Nanobody design against the FAD-binding domain of a flavohemoprotein

The target is the FAD-binding FR-type domain of the flavohemoprotein from Photorhabdus laumondii subsp. laumondii: RGLRPFRINRKEVKSEVICSFEFAPQDGGKVMDYKPGQYLSIYLQDDSFANREIRQYSLTAAPNGSSYRIAIKREPQGIVSNHMHDKMQEGDTVWLTAPRGDFFLD

The starting nanobody, numbered sequentially rather than by an antibody scheme: QVQLVESGGGLVQVGGSLRLSCVVSGSVDNLPILGWYRQAPGKRREMVADILESGITNYAGSVKGRFTISRDNAKKTSYLQMNNVKPEDTGVYYCRLTNLRQYWGQGTQVTVSS

Structure prediction before any mutation:
């Protein structure tokens, strides 16, 4: 099972280049447990994009059973990072895969 | 090309009922999330309700218990049953399809009169 819809519960501007996002499941399912260093894949498409975009962002908060949190740095010419900073709002849907990666397993 | 066409808007008295319909047409593979949003004069567009293909529903707190969203997957249609309407329910109601993209209808006016 690949993509699940999540709602942006919270969007917090941390600086001119960093936004924090909290996502909660929209499908009634549970948030899977994860370890430090794991990441989410965000799938995003919009009329302003030529193609579907996929990006990975590290999870930035400890597991809580109910939501994920990431931080997105605005990148120059970054399609997804600028869209997340400038266009996405609380209440909007993002499509996420389950947490993956063995980064910092130890 | 994807089109969303709302119908059923109009004038309704406080405490009354109204049913909105939205038909999705065009070249779209699936309809994972159908929803209704509304915008009152001078306010931002807000989510009212949505319903996943699985049947799971979500509601704004201000309408929970009064509005019911449903869908007919064979007809590619969503319905918003509005019961016990209040003056604050007045606004333009927009149908929305959310997959990786977001698609909007043109909107239908709902006016609640006292």
């Amino acid at each position: 099972r690949g993509l699940r819809p999540f709602r942006i519960n919270r969007k917090e501007v941390k600086s001119e280049v960093i936004c924090s996002f909290e996502f909660a499941p929209q499908d009634g399912g549970k948030v899977m447990d994860y370890k430090p260093g794991q990441y989410l894949s965000i799938y995003l498409q919009d009329d302003s994009f030529a193609n579907r975009e996929i990006r990975q962002y590290s999870l930035t908060a400890a597991p809580n059973g109910s939501s994920y949190r990431i931080a997105i740095k605005r990148e120059p010419q970054g399609i997804v990072s600028n869209h997340m900073h400038d266009k996405m709002q609380e209440g909007d849907t993002v499509w996420l895969t389950a947490p993956r990666g063995d980064f910092f397993l130890d | 090309q994807v089109q969303l066409v709302e119908s059923g808007g109009g004038l309704v008295q406080v405490g009354g009922s109204l049913r909105l319909s939205c038909v999705v047409s065009g070249s779209v593979d699936n309809l994972p999330i159908l929803g209704w949003y509304r915008q009152a004069p001078g306010k931002r567009r807000e989510m009212v309700a949505d319903i996943l293909e699985s049947g799971i529903t979500n509601y704004a707190g201000s309408v929970k218990g009064r509005f019911t969203i449903s869908r007919d997957n064979a007809k590619k249609t969503s319905y918003l049953q509005m019961n016990n309407v209040k003056p604050e329910d007045t606004g333009v109601y927009y149908c929305r399809l959310t997959n990786l993209r977001q698609y909007w209808g043109q909107g239908t006016q709902v006016t609640v009169s006292s």

All structures and binding outcomes below are computed predictions, and none has been measured.

1. Leu100Gly/Arg101Tyr is predicted to bind much worse than the starting design. In the original CDR3, Leu100 rests against the target's Tyr43, Arg52 and Trp95, while Arg101 lies along target Gln45 and forms a salt bridge with Asp47. The variant has no reliable docked structure. Glycine removes a hydrophobic side chain and tyrosine removes a positive charge, and either loss could be responsible.

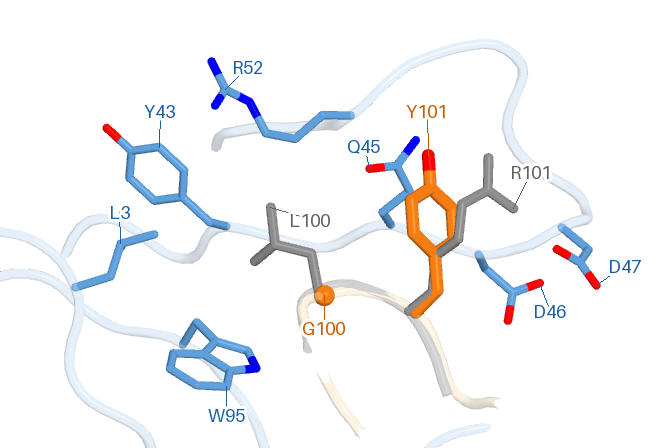
Leu100Gly/Arg101Tyr is overlaid on the earlier pose near target Tyr43, Asp47, Arg52 and Trp95, with old side chains gray, new ones orange and target residues blue. In every panel, a dashed line is a polar contact in that particular model; the discussion ignores those that don't recur across predictions.

2. Thr98Gln/Leu100Val is also expected to hurt badly. Thr98 normally sits against target Thr93, but the variant cannot be placed with confidence. Valine may be too short to fill the space that leucine occupies, or glutamine too long for position 98.

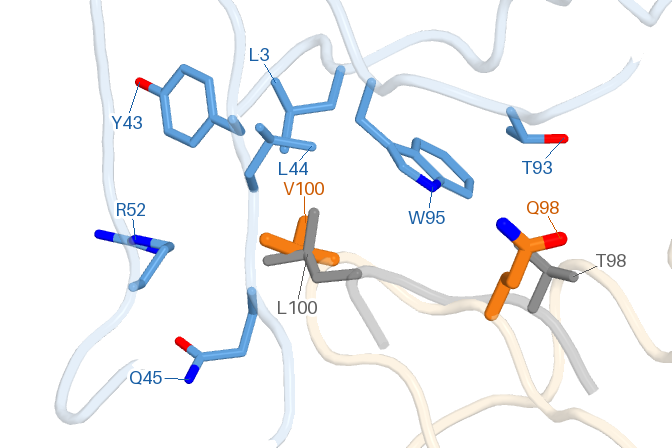
Thr98Gln/Leu100Val is shown with target Tyr43, Arg52, Thr93 and Trp95.

3. Ile33Trp/Ile56Leu is predicted to impair binding severely. Ile33 in CDR1 touches target Pro5 and Trp95, and Ile56 in CDR2 touches target Asp27. The variant's position is uncertain. Leucine is a modest change of shape, so the bulky indole at position 33 is the likelier problem, though neither mutation is tested alone.

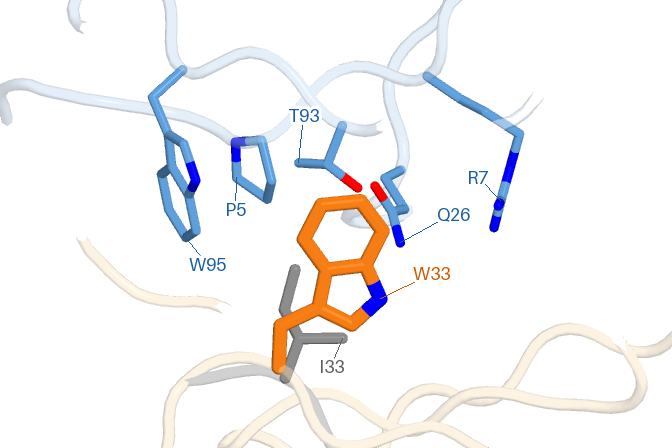
Ile33Trp is overlaid on the earlier pose beside target Pro5, Gln26 and Trp95.

4. Thr98Asp/Leu100Ile is predicted to improve binding, and both mutations are carried forward. Where Thr98 touched target Thr93, Asp98 lies against target Trp95 and hydrogen-bonds to it, a role that suits a short side chain with acceptor oxygens. Ile100 keeps leucine's contacts with target Arg52 and Trp95 and trades Tyr43 for Leu3, a good partner for an aliphatic group. Elsewhere, binder Tyr37 gains a hydrogen bond to target Asp92 and binder Asn58 meets target Arg7, while binder Asn99 loses its backbone hydrogen bond to Trp95. The benefit may come from this wider adjustment as well as from either side chain.

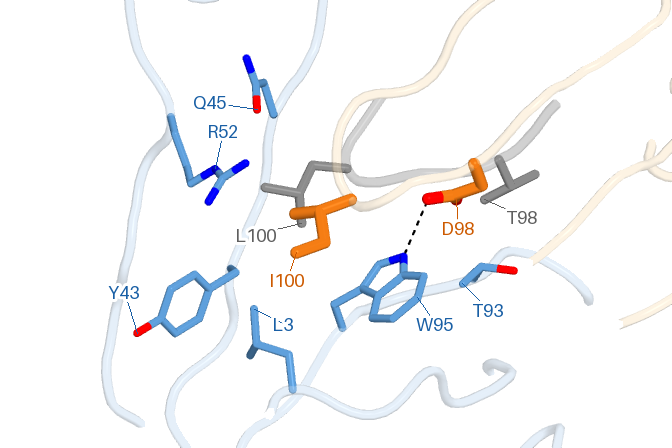
Thr98Asp/Leu100Ile is shown among target Leu3, Tyr43, Arg52, Thr93 and Trp95.

5. Ile56Arg/Ile100Tyr is predicted to bind far worse than the best design so far. Arg56 keeps the contact with target Asp27 and adds a hydrogen bond to its backbone, but forms no salt bridge. Tyr100 still touches target Leu3 and Trp95 but loses Arg52. A flat ring may fit this patch less well than a branched aliphatic chain, although these small contact changes do not fully explain so large a drop.

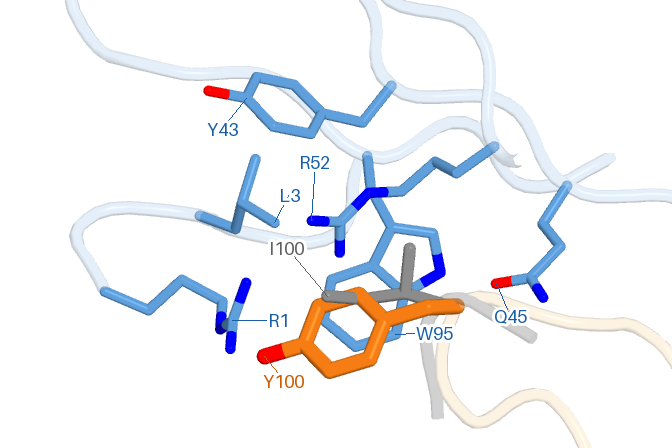
Ile100Tyr is shown beside target Leu3, Arg52 and Trp95.

6. Ile33Phe/Arg101Asn is expected to be very harmful. Before the change, Ile33 contacts target Pro5 and Trp95, and Arg101 contacts target Gln45. Afterward, no dependable binding mode emerges. Like tryptophan, phenylalanine may crowd position 33, and asparagine lacks arginine's reach and charge.

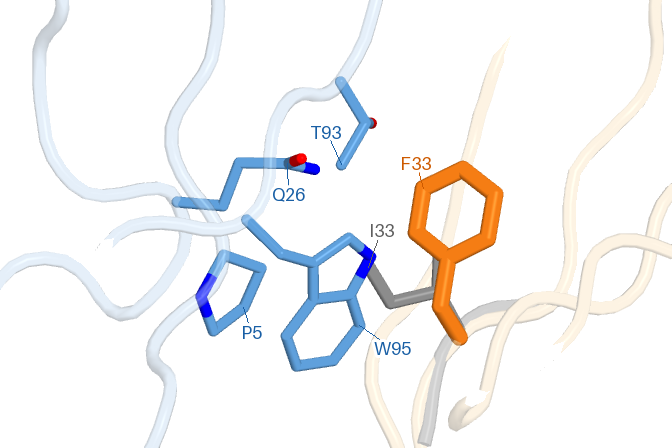
Ile33Phe is overlaid on the earlier pose near target Pro5, Gln26 and Trp95.

7. Ile100Gly/Arg101Phe is predicted to hurt greatly. It removes the isoleucine that meets target Leu3, Arg52 and Trp95 and the arginine beside target Gln45, and the complex becomes uncertain. As in variant 1, an aromatic ring at 101 does not make up for what the two positions lose.

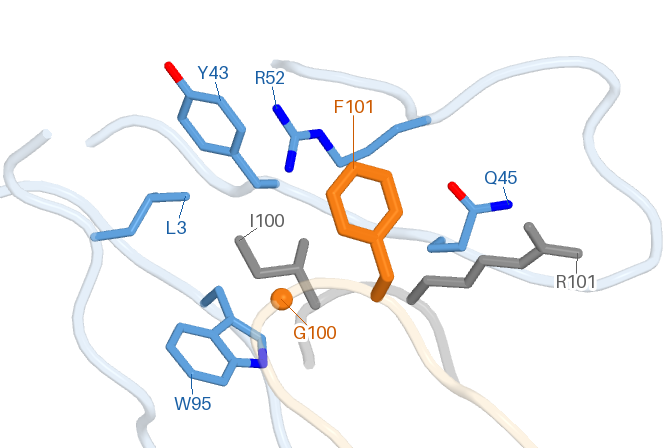
Ile100Gly/Arg101Phe is shown with target Leu3, Gln45, Arg52 and Trp95.

8. Leu52Asn/Gln102Lys is predicted to bind better and becomes the best design so far. The binder's Leu52 lay against target Gln26 and Asp27, polar residues with which its side chain could not hydrogen-bond. Asn52 gives up Asp27 but both touches Gln26 and hydrogen-bonds to it. The backbone of binder Ile56 also gains a hydrogen bond to Gln26, binder Ile33 shifts from target Trp95 to Gln26, and Asp98 picks up target Thr93. Lys102 only grazes target Gln45 and Asp46, much as Gln102 grazed Gln45 and Thr93. The closer polar fit around Gln26 is the more plausible explanation, but lysine's charge near Asp46 could contribute.

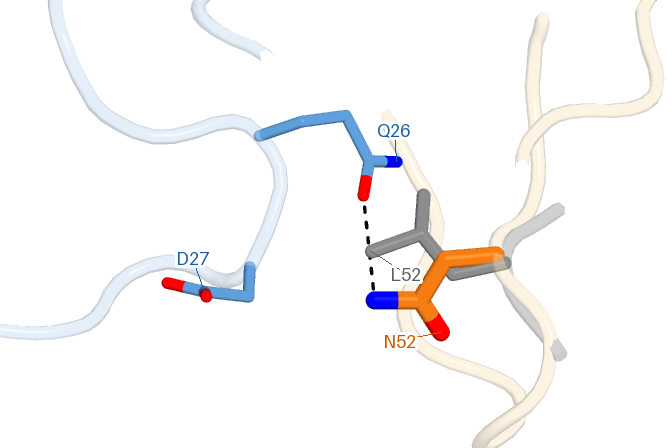
Leu52Asn is shown next to target Gln26 and Asp27.

9. Pro32Ala/Asn52Gly is predicted to impair binding. Ala32 touches target Trp95 as proline did, but Gly52 loses the hydrogen bond to target Gln26 and hardly reaches that residue. Binder Ile33 also loses Gln26, and two framework hydrogen bonds disappear, from Arg44 to the backbone of target Lys87 and from the Arg45 backbone to target Gln89. This fits a useful role for the Asn52 amide, though losing proline's rigidity may also loosen CDR1.

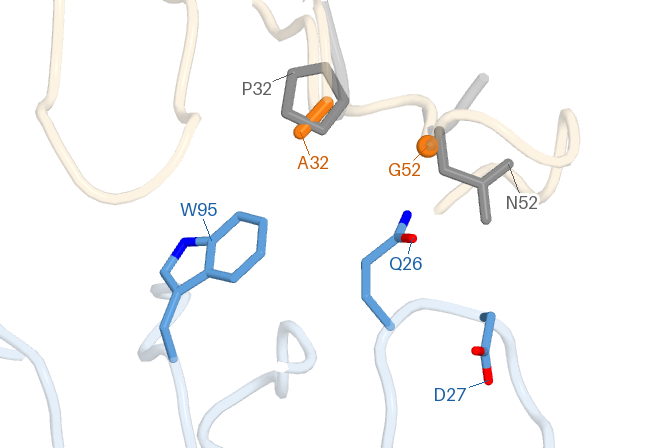
Pro32Ala/Asn52Gly is shown with target Gln26, Asp27 and Trp95.

10. Asp50Pro/Asp98Glu is expected to hurt considerably. Asp50 hydrogen-bonds to target Gln26, while Asp98 contacts target Thr93 and hydrogen-bonds to Trp95. The variant finds no convincing placement. Proline cannot reproduce the Asp50 bond and may distort the strand, and glutamate keeps the charge at 98 but may overshoot its partner.

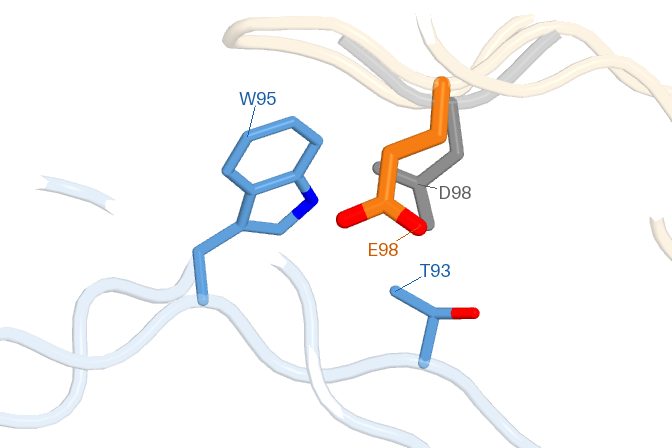
Asp98Glu is overlaid on the earlier pose beside target Thr93 and Trp95.

11. Asn52Tyr/Asn99Gln is predicted to bind much worse, and its docking is unresolved. Asn99 only brushes target Trp95, whereas Asn52 hydrogen-bonds to target Gln26. The large ring replacing that small amide is therefore the stronger suspect, although position 99 could affect the shape of CDR3.

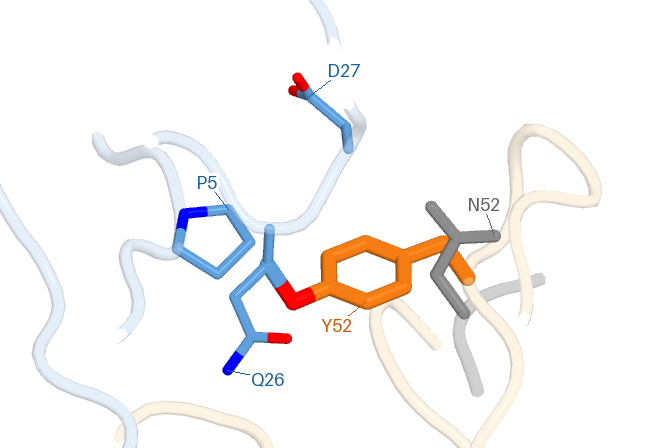
Asn52Tyr is shown near target Pro5, Gln26 and Asp27.

12. Asn52Phe/Lys102Arg is likewise predicted to be very harmful, with no trustworthy structure for the complex. Phenylalanine has no side-chain group to replace the hydrogen bond to target Gln26. Arginine preserves the charge of a lysine that scarcely touches target Gln45 and Asp46, so suspicion again falls on the ring.

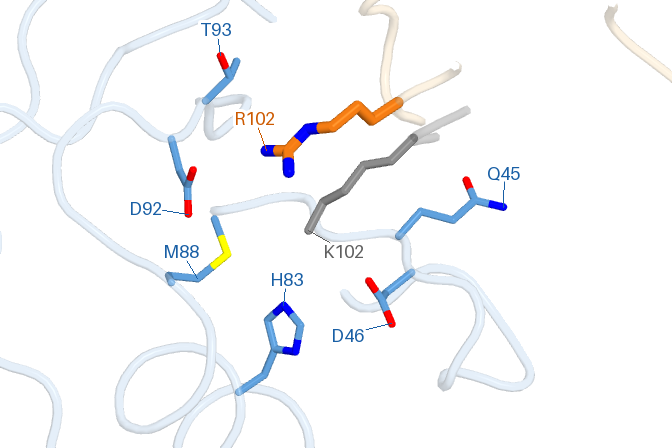
Lys102Arg is shown near target Gln45, Asp46, Asp92 and Thr93.

13. Asn52Phe/Arg101Pro is expected to impair binding sharply and leaves the binding mode unclear. Besides giving up the Asn52 bond to target Gln26, it removes an arginine that here touches target Gln45 and pairs with Asp47. That salt bridge comes and goes between models, so its importance is uncertain. Proline also constrains the CDR3 backbone.

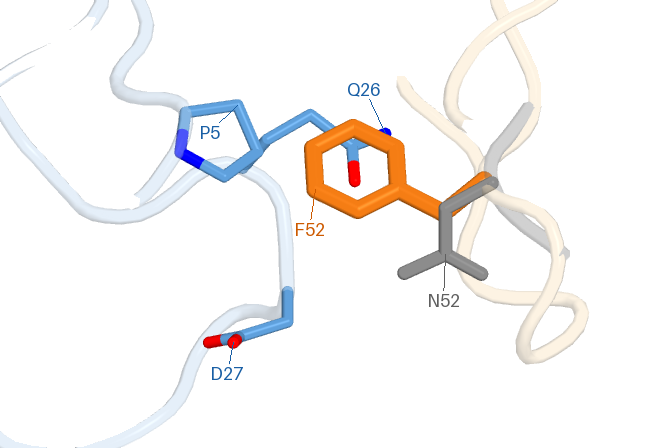
Asn52Phe is overlaid on the earlier pose near target Pro5, Gln26 and Asp27.

14. Asn58Leu/Arg96Ser is predicted to hurt heavily. Asn58 links two parts of the target, hydrogen-bonding to Arg7 and to the backbone of Gln26, while Arg96 makes only glancing contact with target Asp92 and Thr93. The variant does not dock reliably. Leucine is similar in size to asparagine but cannot make its side-chain hydrogen bonds, which is a likely cause.

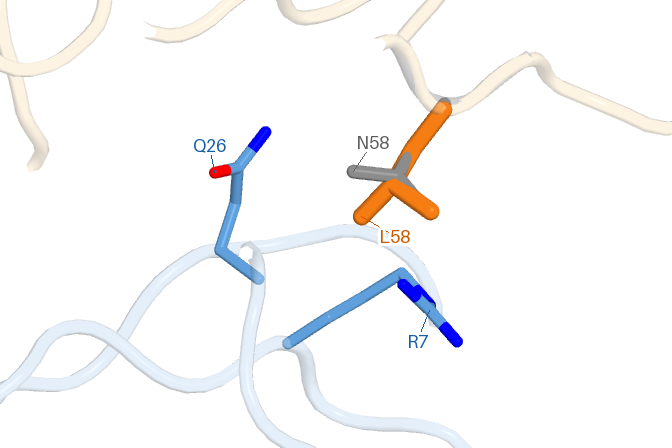
Asn58Leu is overlaid on the earlier pose beside target Arg7 and Gln26.

15. Pro32Trp/Asp98Pro/Ile100Arg is predicted to bind far worse. All three original residues touch target Trp95, and with them replaced the model cannot settle on a complex. Tryptophan adds bulk, proline removes the hydrogen-bonding group at 98, and arginine brings a positive charge close to the target's Arg52. Their effects cannot be separated.

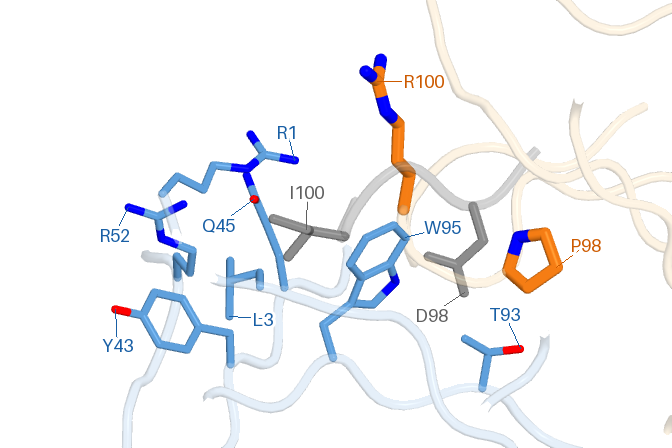
Asp98Pro/Ile100Arg is overlaid on the earlier pose among target Leu3, Arg52, Thr93 and Trp95.

16. Pro32Ile/Asn52Gln is expected to hurt a great deal. Ile32 retains the contact with target Trp95, and Gln52 still touches target Gln26, now hydrogen-bonding to its backbone. However, binder Ile56 loses its own backbone bond to Gln26, and Ile33 moves from Gln26 back to Trp95, reversing shifts seen in variant 8. The longer amide may disturb the fit around Gln26, or the loss of proline may reshape CDR1.

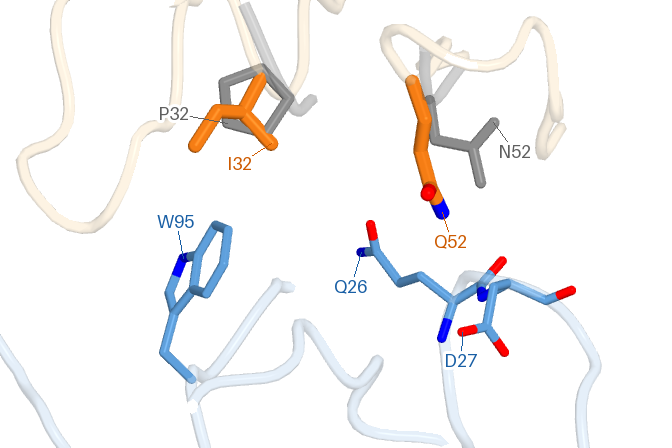
Pro32Ile/Asn52Gln is shown with target Gln26, Asp27 and Trp95.

17. Val28Ile/Ile56Val/Arg96Lys is predicted to be helpful, and all three mutations are kept. Val56 preserves isoleucine's backbone hydrogen bond to target Gln26 and its contact with Asp27. Position 28 has no persistent target contact before or after, and Lys96 gives up arginine's faint contacts with target Asp92 and Thr93. Binder Asp98 stops packing against target Trp95 but keeps its hydrogen bond. The contacts do not explain the gain.

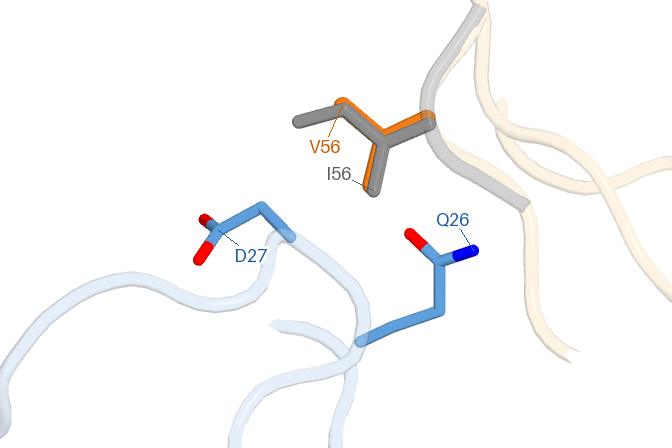
Ile56Val is shown beside target Gln26 and Asp27.

18. Asp50Gln/Ile51Glu is predicted to bind much worse than the best design so far. Gln50 keeps a hydrogen bond to target Gln26 and adds one to the backbone of Gly91, while Glu51 loses isoleucine's marginal contact with Gln26. In CDR3, Asp98 and Lys102 gain hydrogen bonds to target Thr93, and Asn99 regains its backbone bond to Trp95. But binder Asn52 loses Gln26 altogether, and Val56 loses its backbone bond to it. Position 51 usually faces a nanobody's core, so a charge there may displace CDR2, as might the longer side chain at 50. The new bonds apparently do not compensate.

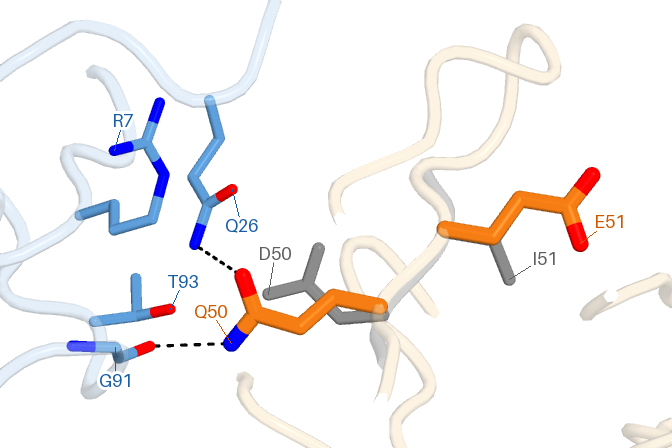
Asp50Gln/Ile51Glu is shown with target Arg7, Gln26, Gly91 and Thr93.

The best design overall is variant 17, which carries Val28Ile/Leu52Asn/Ile56Val/Arg96Lys/Thr98Asp/Leu100Ile/Gln102Lys. It has a confidently modelled interface and is predicted to bind far better than the starting nanobody.

Its sequence is: QVQLVESGGGLVQVGGSLRLSCVVSGSIDNLPILGWYRQAPGKRREMVADINESGVTNYAGSVKGRFTISRDNAKKTSYLQMNNVKPEDTGVYYCKLDNIRKYWGQGTQVTVSS

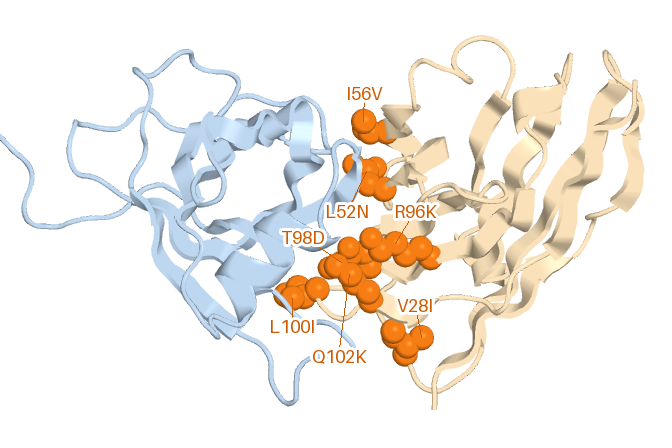
The final complex is shown with the target pale blue, the binder pale orange and the side chains that differ from the start as orange spheres.

On this target, the predictions favor compact polar side chains around Gln26. The binder's Asp50, Asn52 and Asn58 and the backbone of Val56 all hydrogen-bond to that residue, and Asn58 also reaches target Arg7. Around target Trp95, they favor proline at binder position 32, a short acceptor such as aspartate at 98, and a medium aliphatic side chain at 100, where isoleucine also meets target Leu3 and Arg52.

The favored designs also keep binder Ile33 against target Pro5 and Arg101 against target Gln45. The framework supports the final interface, with Tyr37 bonded to target Asp92, Arg44 and Arg45 engaging target Asp86 and Gln89, and Met47 resting on target Gly91.

The predictions disfavor variants with aromatic rings at binder positions 33, 52 or 100, glycine at 52 or 100, longer side chains or proline at 50 or 98, leucine at 58, glutamate at 51, or any of the tested replacements for Pro32 and Arg101. Every variant changes several residues, so these preferences are inferred from combinations. Taken together, they favor modest changes in size that preserve the hydrogen bonds around target Gln26 over additional bonds made at their expense.